# Editing a minibinder against a bacterial MerR-type protein

The target was a bacterial protein containing a MerR-type helix-turn-helix domain, a fold known for binding DNA. The site lay across its helices and neighbouring loops, where hydrophobic side chains sat among charged and polar ones.

Target sequence: MYTMKEVCDLCDMTYDILKFYCNKGLIPNVKRDKNNYRVFSKHDVDWINSLSCLKQCGMSIIEMQQYLEYCLKGQDTINERKIMLAKKKQELLAKLKTVENSIEYIDNKQKFYNDVLNGTIRYESNLIAESKE

Starting binder, 65 residues: GSRTVDEGFDLADRLGLEDAREMMESIVSNPDGPSDESVAEAMDLLEPAEQEVARLIIEAYRREN

Folding the sequences together gives this model.
Amino acid sequence: MYTMKEVCDLCDMTYDILKFYCNKGLIPNVKRDKNNYRVFSKHDVDWINSLSCLKQCGMSIIEMQQYLEYCLKGQDTINERKIMLAKKKQELLAKLKTVENSIEYIDNKQKFYNDVLNGTIRYESNLIAESKE
Amino acid sequence: GSRTVDEGFDLADRLGLEDAREMMESIVSNPDGPSDESVAEAMDLLEPAEQEVARLIIEAYRREN
């Protein structure tokens, strides 16, 4: 069994956010010891790590609660869970495309500057008047 | 405008921002004080409107403490 502090270390999260997860019911099987302190099983730790992954996939608190609700109902909700995850994948693919476009812009700019430096093209600026010769 | 911490929590309550209210109350009540890490984690979990109110609360706390 793990304490709150041990879970924070294992799952790389702050005490206040772990406390929030507990109070929100996002970790449904947490027990308390004789002194009323929360104690966590290895299954709880594994679930908390899964929540961190879901959050990183862009799930809101409400979406994580819905996903948990489906998980607590067992195999009958697998299709609903797949739909939620597919939606997040599509959102992540859209963000990936935006990142790819930004990388392409940088690559094109670097090529332009390299071509200026090697004399292939003349420097032009949108910000200053350029003269040379 | 210098909002107080209490005014920030009142705003969260009037706007129905329960998650922001709960997270920020825990963070500012932490005996070790609010950490940059806990604030960043809260912001990652919150929607943009919630982030604005949470930011007001932490800024007020830092002015008062």
């Amino acid at each position: 069994m793990y304490t709150m502090k041990e879970v924070c270390d294992l799952c790389d999260m702050t005490y206040d956010i772990l406390k929030f997860y507990c109070n929100k019911g996002l970790i449904p099987n947490v027990k308390r010891d004789k002194n009323n302190y929360r104690v966590f099983s290895k299954h709880d730790v594994d679930w908390i790590n899964s929540l961190s992954c879901l959050k990183q996939c862009g799930m809101s608190i409400i979406e994580m609660q819905q996903y948990l609700e489906y998980c607590l109902k067992g195999q009958d909700t697998i299709n609903e869970r797949k739909i939620m995850l597919a939606k997040k994948k599509q959102e992540l693919l859209a963000k990936l495309k935006t990142v790819e476009n930004s990388i392409e812009y940088i690559d094109n700019k670097q090529k332009f500057y390299n071509d200026v430096l090697n004399g292939t093209i003349r420097y032009e600026s949108n910000l200053i008047a350029e003269s040379k010769e | 405008g210098s909002r107080t911490v209490d005014e920030g929590f009142d705003l969260a309550d009037r706007l129905g921002l329960e998650d922001a209210r709960e997270m920020m109350e825990s963070i500012v009540s932490n005996p070790d004080g609010p950490s940059d890490e806990s604030v960043a984690e809260a912001m990652d979990l919150l929607e943009p409107a919630e982030q604005e109110v949470a930011r007001l609360i932490i800024e007020a706390y830092r002015r008062e403490n």

The binder's second helix lay against target Asp16, Phe20 and Lys24, while its third ran from target Thr14 past Ile17 to Lys55. All structures and outcomes here were predicted rather than measured, and real binding may differ. Each trial edited the best design so far, called the incumbent.

## Trial 1: Ser38 to Asp

Against the target, the Ser38 to Asp form was predicted to perform far worse than the starting design. Serine, on the third helix, had rested against target Thr14, whereas the variant could not be placed reliably. A larger, charged side chain may have fitted poorly so near target Asp16.

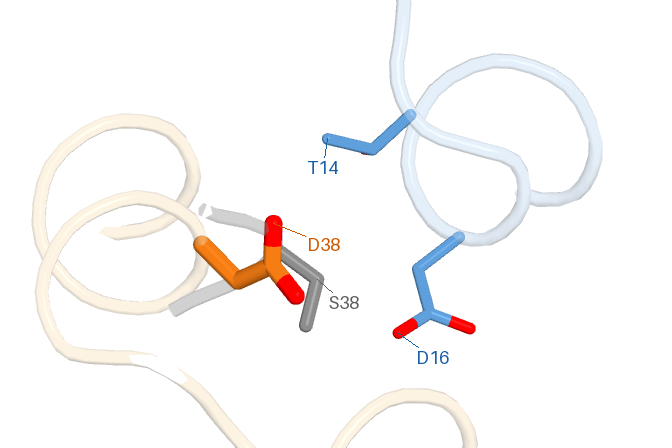
Ser38 to Asp near target Thr14 and Asp16, with the old side chain in gray, the new one in orange and target residues in blue. Each close-up shows one of several predicted models, with close polar atoms joined by dashes; only those that persist from model to model count as bonds in the text.

## Trial 2: Glu22 to Thr and Ser26 to Arg

With Glu22 to Thr and Ser26 to Arg, both on the second helix, the binder was expected to associate far less readily. Glu22 had touched target Phe20 and hydrogen-bonded to target Asn23, while Ser26 had bonded to target Asp16. No dependable arrangement emerged, and neither edit could be blamed alone.

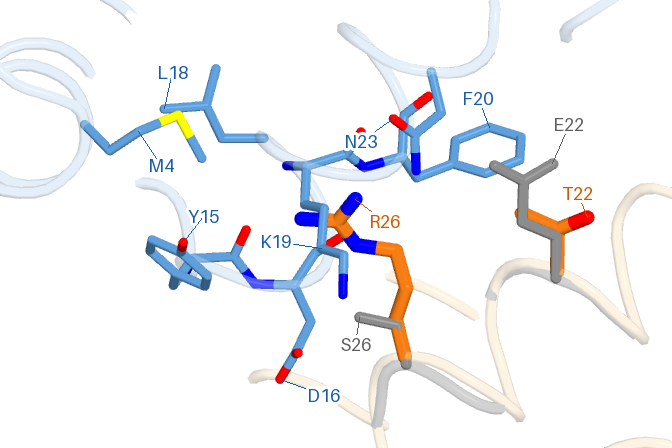
Glu22 to Thr and Ser26 to Arg, overlaid on the earlier pose near target Asp16, Lys19, Phe20 and Asn23.

## Trial 3: Met23 to Lys

Put simply, Met23 to Lys made the modelled binder stick far less tightly. From the second helix, methionine had nestled against target Ile17 and Phe20. The variant had no clear placement, plausibly because burying a charge against those hydrophobic residues was costly.

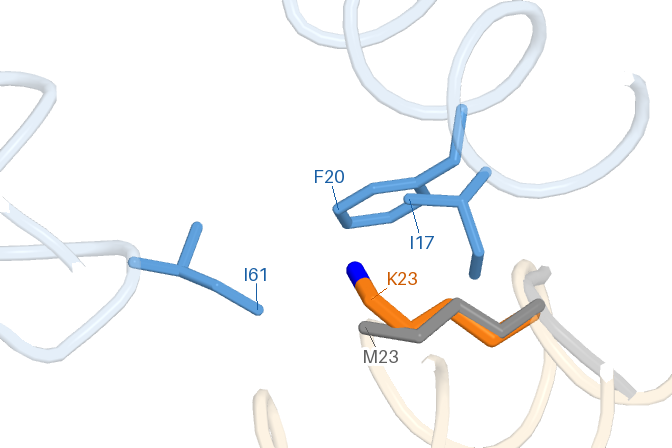
Met23 to Lys, overlaid on the earlier pose beside target Ile17, Phe20 and Ile61.

## Trial 4: Glu22 to Asp

The predicted consequence of Glu22 to Asp was strengthened binding. The shorter acid stayed against target Phe20 but exchanged a hydrogen bond to target Asn23 for a salt bridge with target Lys24. Removing one methylene may have positioned the charge better.

Elsewhere, binder Ser38 gained hydrogen bonds to target Thr14 and Asp16, and binder Ser26 switched from that aspartate's side chain to its backbone. Binder Asp19 and Leu45 lost touch with target Phe20 and Tyr21, respectively. This variant became the incumbent.

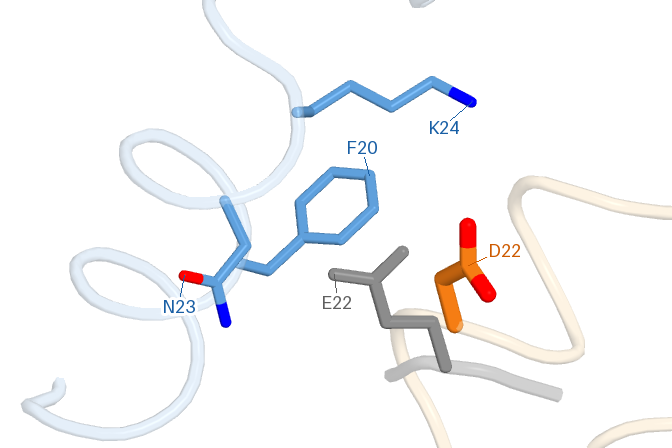
Glu22 to Asp with target Phe20, Asn23 and Lys24.

## Trial 5: Asp22 to Leu

The binder with Asp22 to Leu was a weaker predicted hit than the incumbent. Leucine lay against target Phe20, Lys24 and Ile61 but could not keep the salt bridge. The binder shifted, its Asp19 leaving target Lys24 for Lys55 and its Met23 losing target Ile17. Extra hydrophobic contact apparently did not repay those changes, so Asp22 stayed.

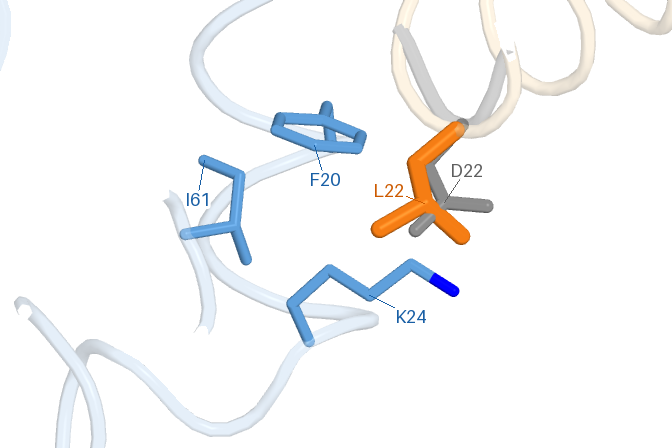
Asp22 to Leu near target Phe20, Lys24 and Ile61, with the old binder overlaid on the new pose.

## Trial 6: Ala42 to Leu

The Ala42 to Leu form performed far worse than the incumbent in the prediction. Alanine, on the third helix, had only grazed target Ile17, and leucine left the complex poorly defined. There was probably too little room: a lightly touching residue need not sit beside an empty pocket.

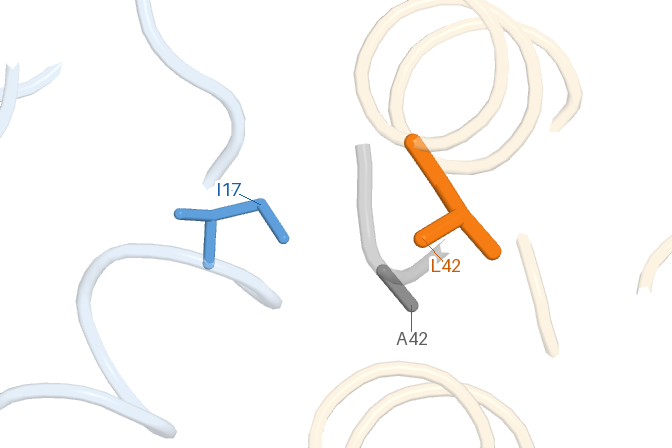
Ala42 to Leu beside target Ile17.

## Trial 7: Asp19 to Glu and Leu45 to Tyr

The variant combining Asp19 to Glu and Leu45 to Tyr was predicted to associate far less readily than the incumbent. On the second helix, Glu19 kept contact with target Ile61 but lost the salt bridge to target Lys24. On the third, Tyr45 retained leucine's contacts with target Ile17 and Lys55, added Ile61 and Tyr21, and hydrogen-bonded to the latter.

Binder Ser38 and Asp44, however, lost hydrogen bonds to target Thr14 and Lys55, respectively. The missing salt bridge or the bulkier ring could have been responsible.

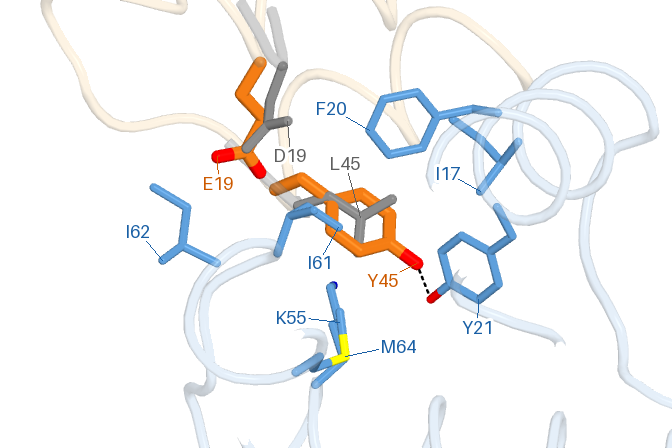
Asp19 to Glu and Leu45 to Tyr among target Ile17, Tyr21, Lys55 and Ile61.

## Trial 8: Glu47 to Met

In short, Glu47 to Met left the modelled binder sticking about as before. Both side chains merely brushed target Ser60, suggesting that this loop position contributed little. The incumbent kept Glu47.

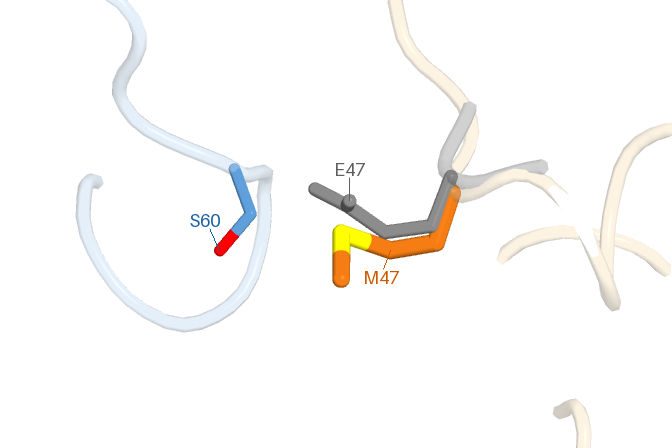
Glu47 to Met beside target Ser60.

## Trial 9: Leu45 to Ser

The computed consequence of Leu45 to Ser was greatly weakened binding. Leucine had pressed against target Ile17 and Lys55, and without it no convincing complex emerged. Small, polar serine presumably could not cover the isoleucine or the lysine's hydrocarbon stem.

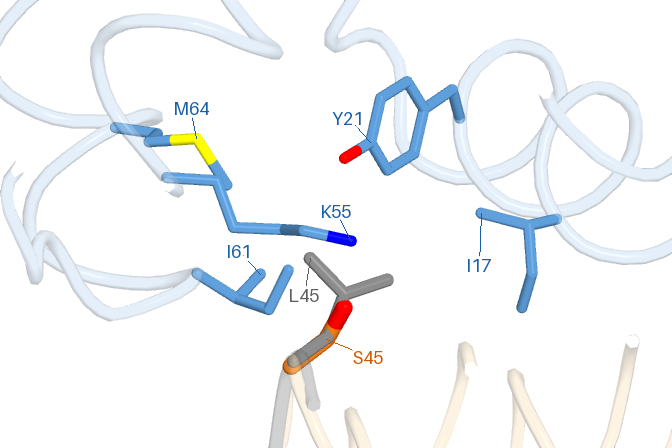
Leu45 to Ser facing target Ile17, Tyr21, Lys55, Ile61 and Met64.

## Trial 10: Glu41 to Gln

The binder with Glu41 to Gln was a stronger predicted hit than the incumbent. This third-helix residue still lay against target Met13 and Ile17 and bonded to the backbone of target Thr14. It traded a hydrogen bond to that threonine's side chain for one to the backbone of target Asp12.

An amide can donate a hydrogen bond to a backbone carbonyl, which a charged carboxylate cannot. That, and removing a negative charge near target Asp12, may explain the gain, although binder Glu37 now sat close to the same acid. Gln41 was carried forward with Asp22.

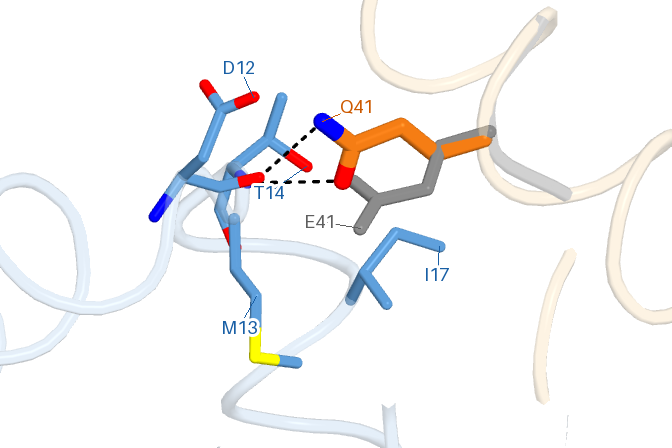
Glu41 to Gln with target Asp12, Met13, Thr14 and Ile17.

## Trial 11: Ser29 to Thr

Against the target, the Ser29 to Thr form was expected to perform on a par with the incumbent. Serine, at the end of the second helix, had scarcely reached target Lys19, and threonine made no lasting contact. Little seemed at stake here, and Ser29 stayed.

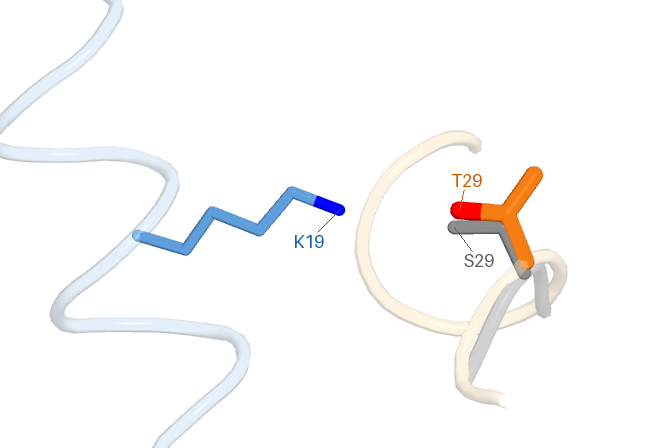
Ser29 to Thr near target Lys19.

## Trial 12: Glu47 to Asn

The Glu47 to Asn variant was predicted to associate about as readily as the incumbent. The faint contact with target Ser60 disappeared, as did binder Asp19's contact with target Phe20. Neither seemed essential, and the edit was not kept.

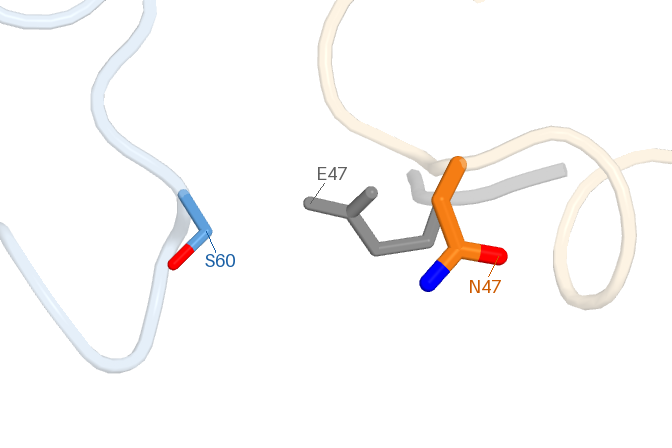
Glu47 to Asn near target Ser60.

## Trial 13: Glu37 to Arg and Leu45 to Phe

Together, Glu37 to Arg and Leu45 to Phe made the modelled binder stick far less tightly. On the third helix, Arg37 replaced a like-charge encounter with target Asp12 by a salt bridge and a backbone hydrogen bond. Phe45 reached target Phe20, Ile61 and Met64, besides the Tyr21 and Lys55 that leucine had touched.

These favorable-looking contacts did not explain the result. An aromatic residue at binder position 45 had again accompanied a large loss, but again alongside another edit.

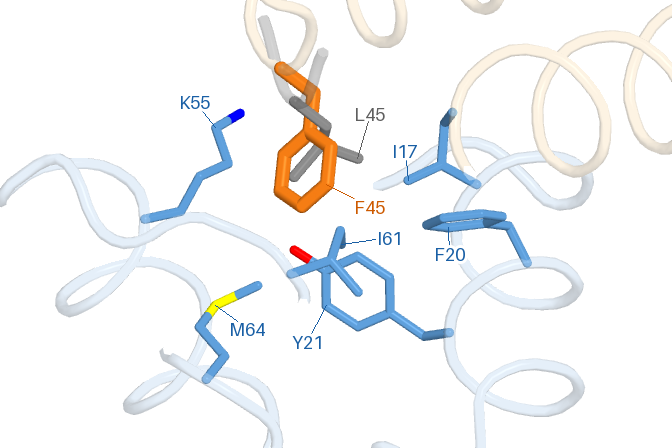
Leu45 to Phe among target Ile17, Phe20, Tyr21, Lys55, Ile61 and Met64.

## Trial 14: Ser38 to Lys

The expected consequence of Ser38 to Lys was much weaker binding. Serine had fitted against target Thr14 and Asp16, hydrogen-bonding to both, while the lysine variant found no reliable position. With both charges faring badly here, limited space was the likelier explanation.

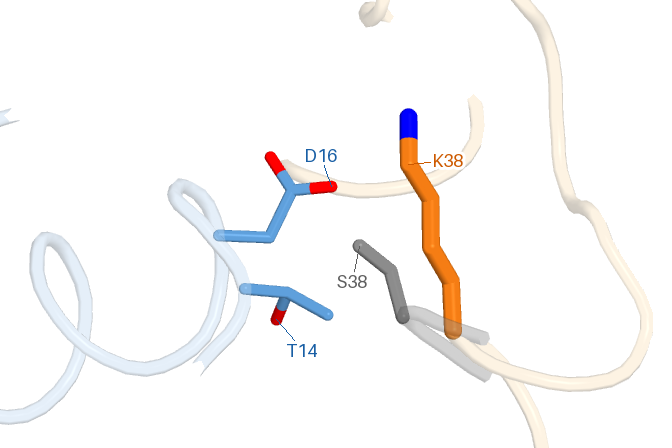
Ser38 to Lys beside target Thr14 and Asp16.

## Trial 15: Asn30 to Glu

The binder with Asn30 to Glu was a far weaker predicted hit than the incumbent. From the loop between the second and third helices, asparagine had hydrogen-bonded to target Asp16. Glutamate stayed in contact but replaced a donor with a negative charge, probably turning attraction into repulsion.

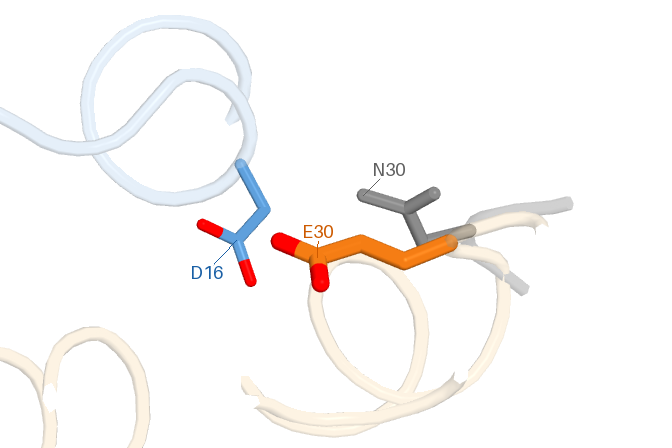
Asn30 to Glu beside target Asp16.

## Trial 16: Asp19 to Tyr and Met23 to Val

The form with Asp19 to Tyr and Met23 to Val was predicted to perform better than the incumbent. Tyr19 gave up the salt bridge to target Lys24 but spread across target Phe20, Lys24, Ile61, Ile62 and Gln65, hydrogen-bonding to the last. Val23 kept target Phe20 and lost Ile17.

Meanwhile, binder Glu18 formed a salt bridge with target Lys24, and binder Leu45 reached target Phe20. Broader coverage with the lysine still paired may have helped, though neither edit was tested alone. Both joined the incumbent.

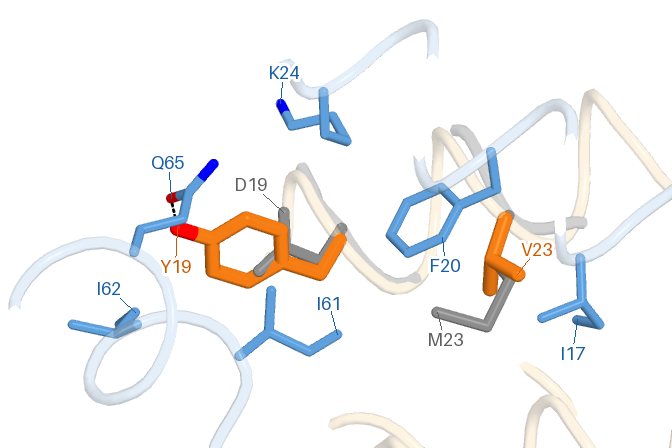
Asp19 to Tyr and Met23 to Val with target Ile17, Phe20, Lys24, Ile61, Ile62 and Gln65.

## Trial 17: Leu45 to Lys

The Leu45 to Lys variant was expected to associate far less readily than the incumbent. Leucine had sat among target Ile17, Phe20, Tyr21, Lys55 and Ile61. Lysine gave no trustworthy arrangement, plausibly because it brought a charge into a largely hydrophobic patch beside another lysine.

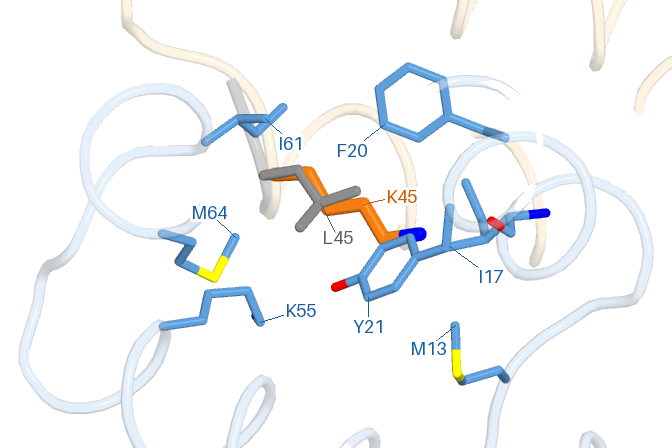
Leu45 to Lys, overlaid on the earlier pose among target Ile17, Phe20, Tyr21, Lys55 and Ile61.

## Trial 18: Ser26 to Ile

Put simply, Ser26 to Ile left the binder's predicted grip about the same. Isoleucine exchanged the hydrogen bond to target Asp16's backbone for packing against target Asp16, Lys19 and Phe20. Binder Ile27 lost its contact with that aspartate, and binder Ser38 its hydrogen bond to it. Gains and losses perhaps cancelled, and Ser26 stayed.

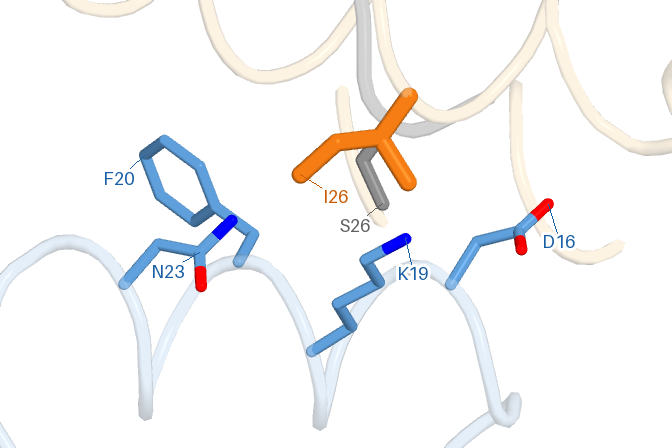
Ser26 to Ile with target Asp16, Lys19, Phe20 and Asn23.

## The resulting design and what the target wants

The best design came from trial 16 and carried Asp19 to Tyr, Glu22 to Asp, Met23 to Val and Glu41 to Gln. It ranked far above the start, with a confidently predicted interface.

Its sequence: GSRTVDEGFDLADRLGLEYARDVMESIVSNPDGPSDESVAQAMDLLEPAEQEVARLIIEAYRREN

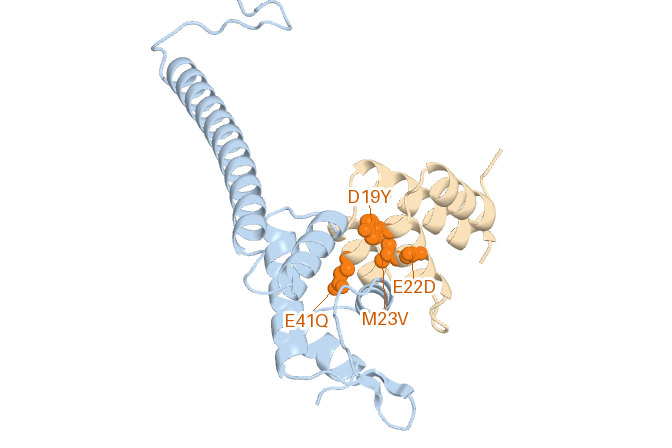
The whole final complex, with the target in pale blue, the binder in pale orange and side chains that differ from the start as orange spheres.

Over the target's hydrophobic patch of Ile17, Phe20, Tyr21 and Ile61, the predictions favored leucine at binder position 45 and a nonpolar residue at 23, with Val23 and Tyr19 supported as a pair. Beside target Lys24, they favored a short acid at binder position 22. Along target Asp12 to Asp16, they preferred neutral hydrogen-bonding side chains on the binder: asparagine at 30, a small serine at 38 and glutamine at 41.

On the binder, the predictions argued against lysine at 23 or 45, serine at 45, an acid at 30, leucine at 22 or 42, and larger charged residues at 38. Aromatics at 45 were suspect, though never tested alone. Position 26 tolerated isoleucine, and the peripheral positions 29 and 47 accepted the edits tried with little predicted effect.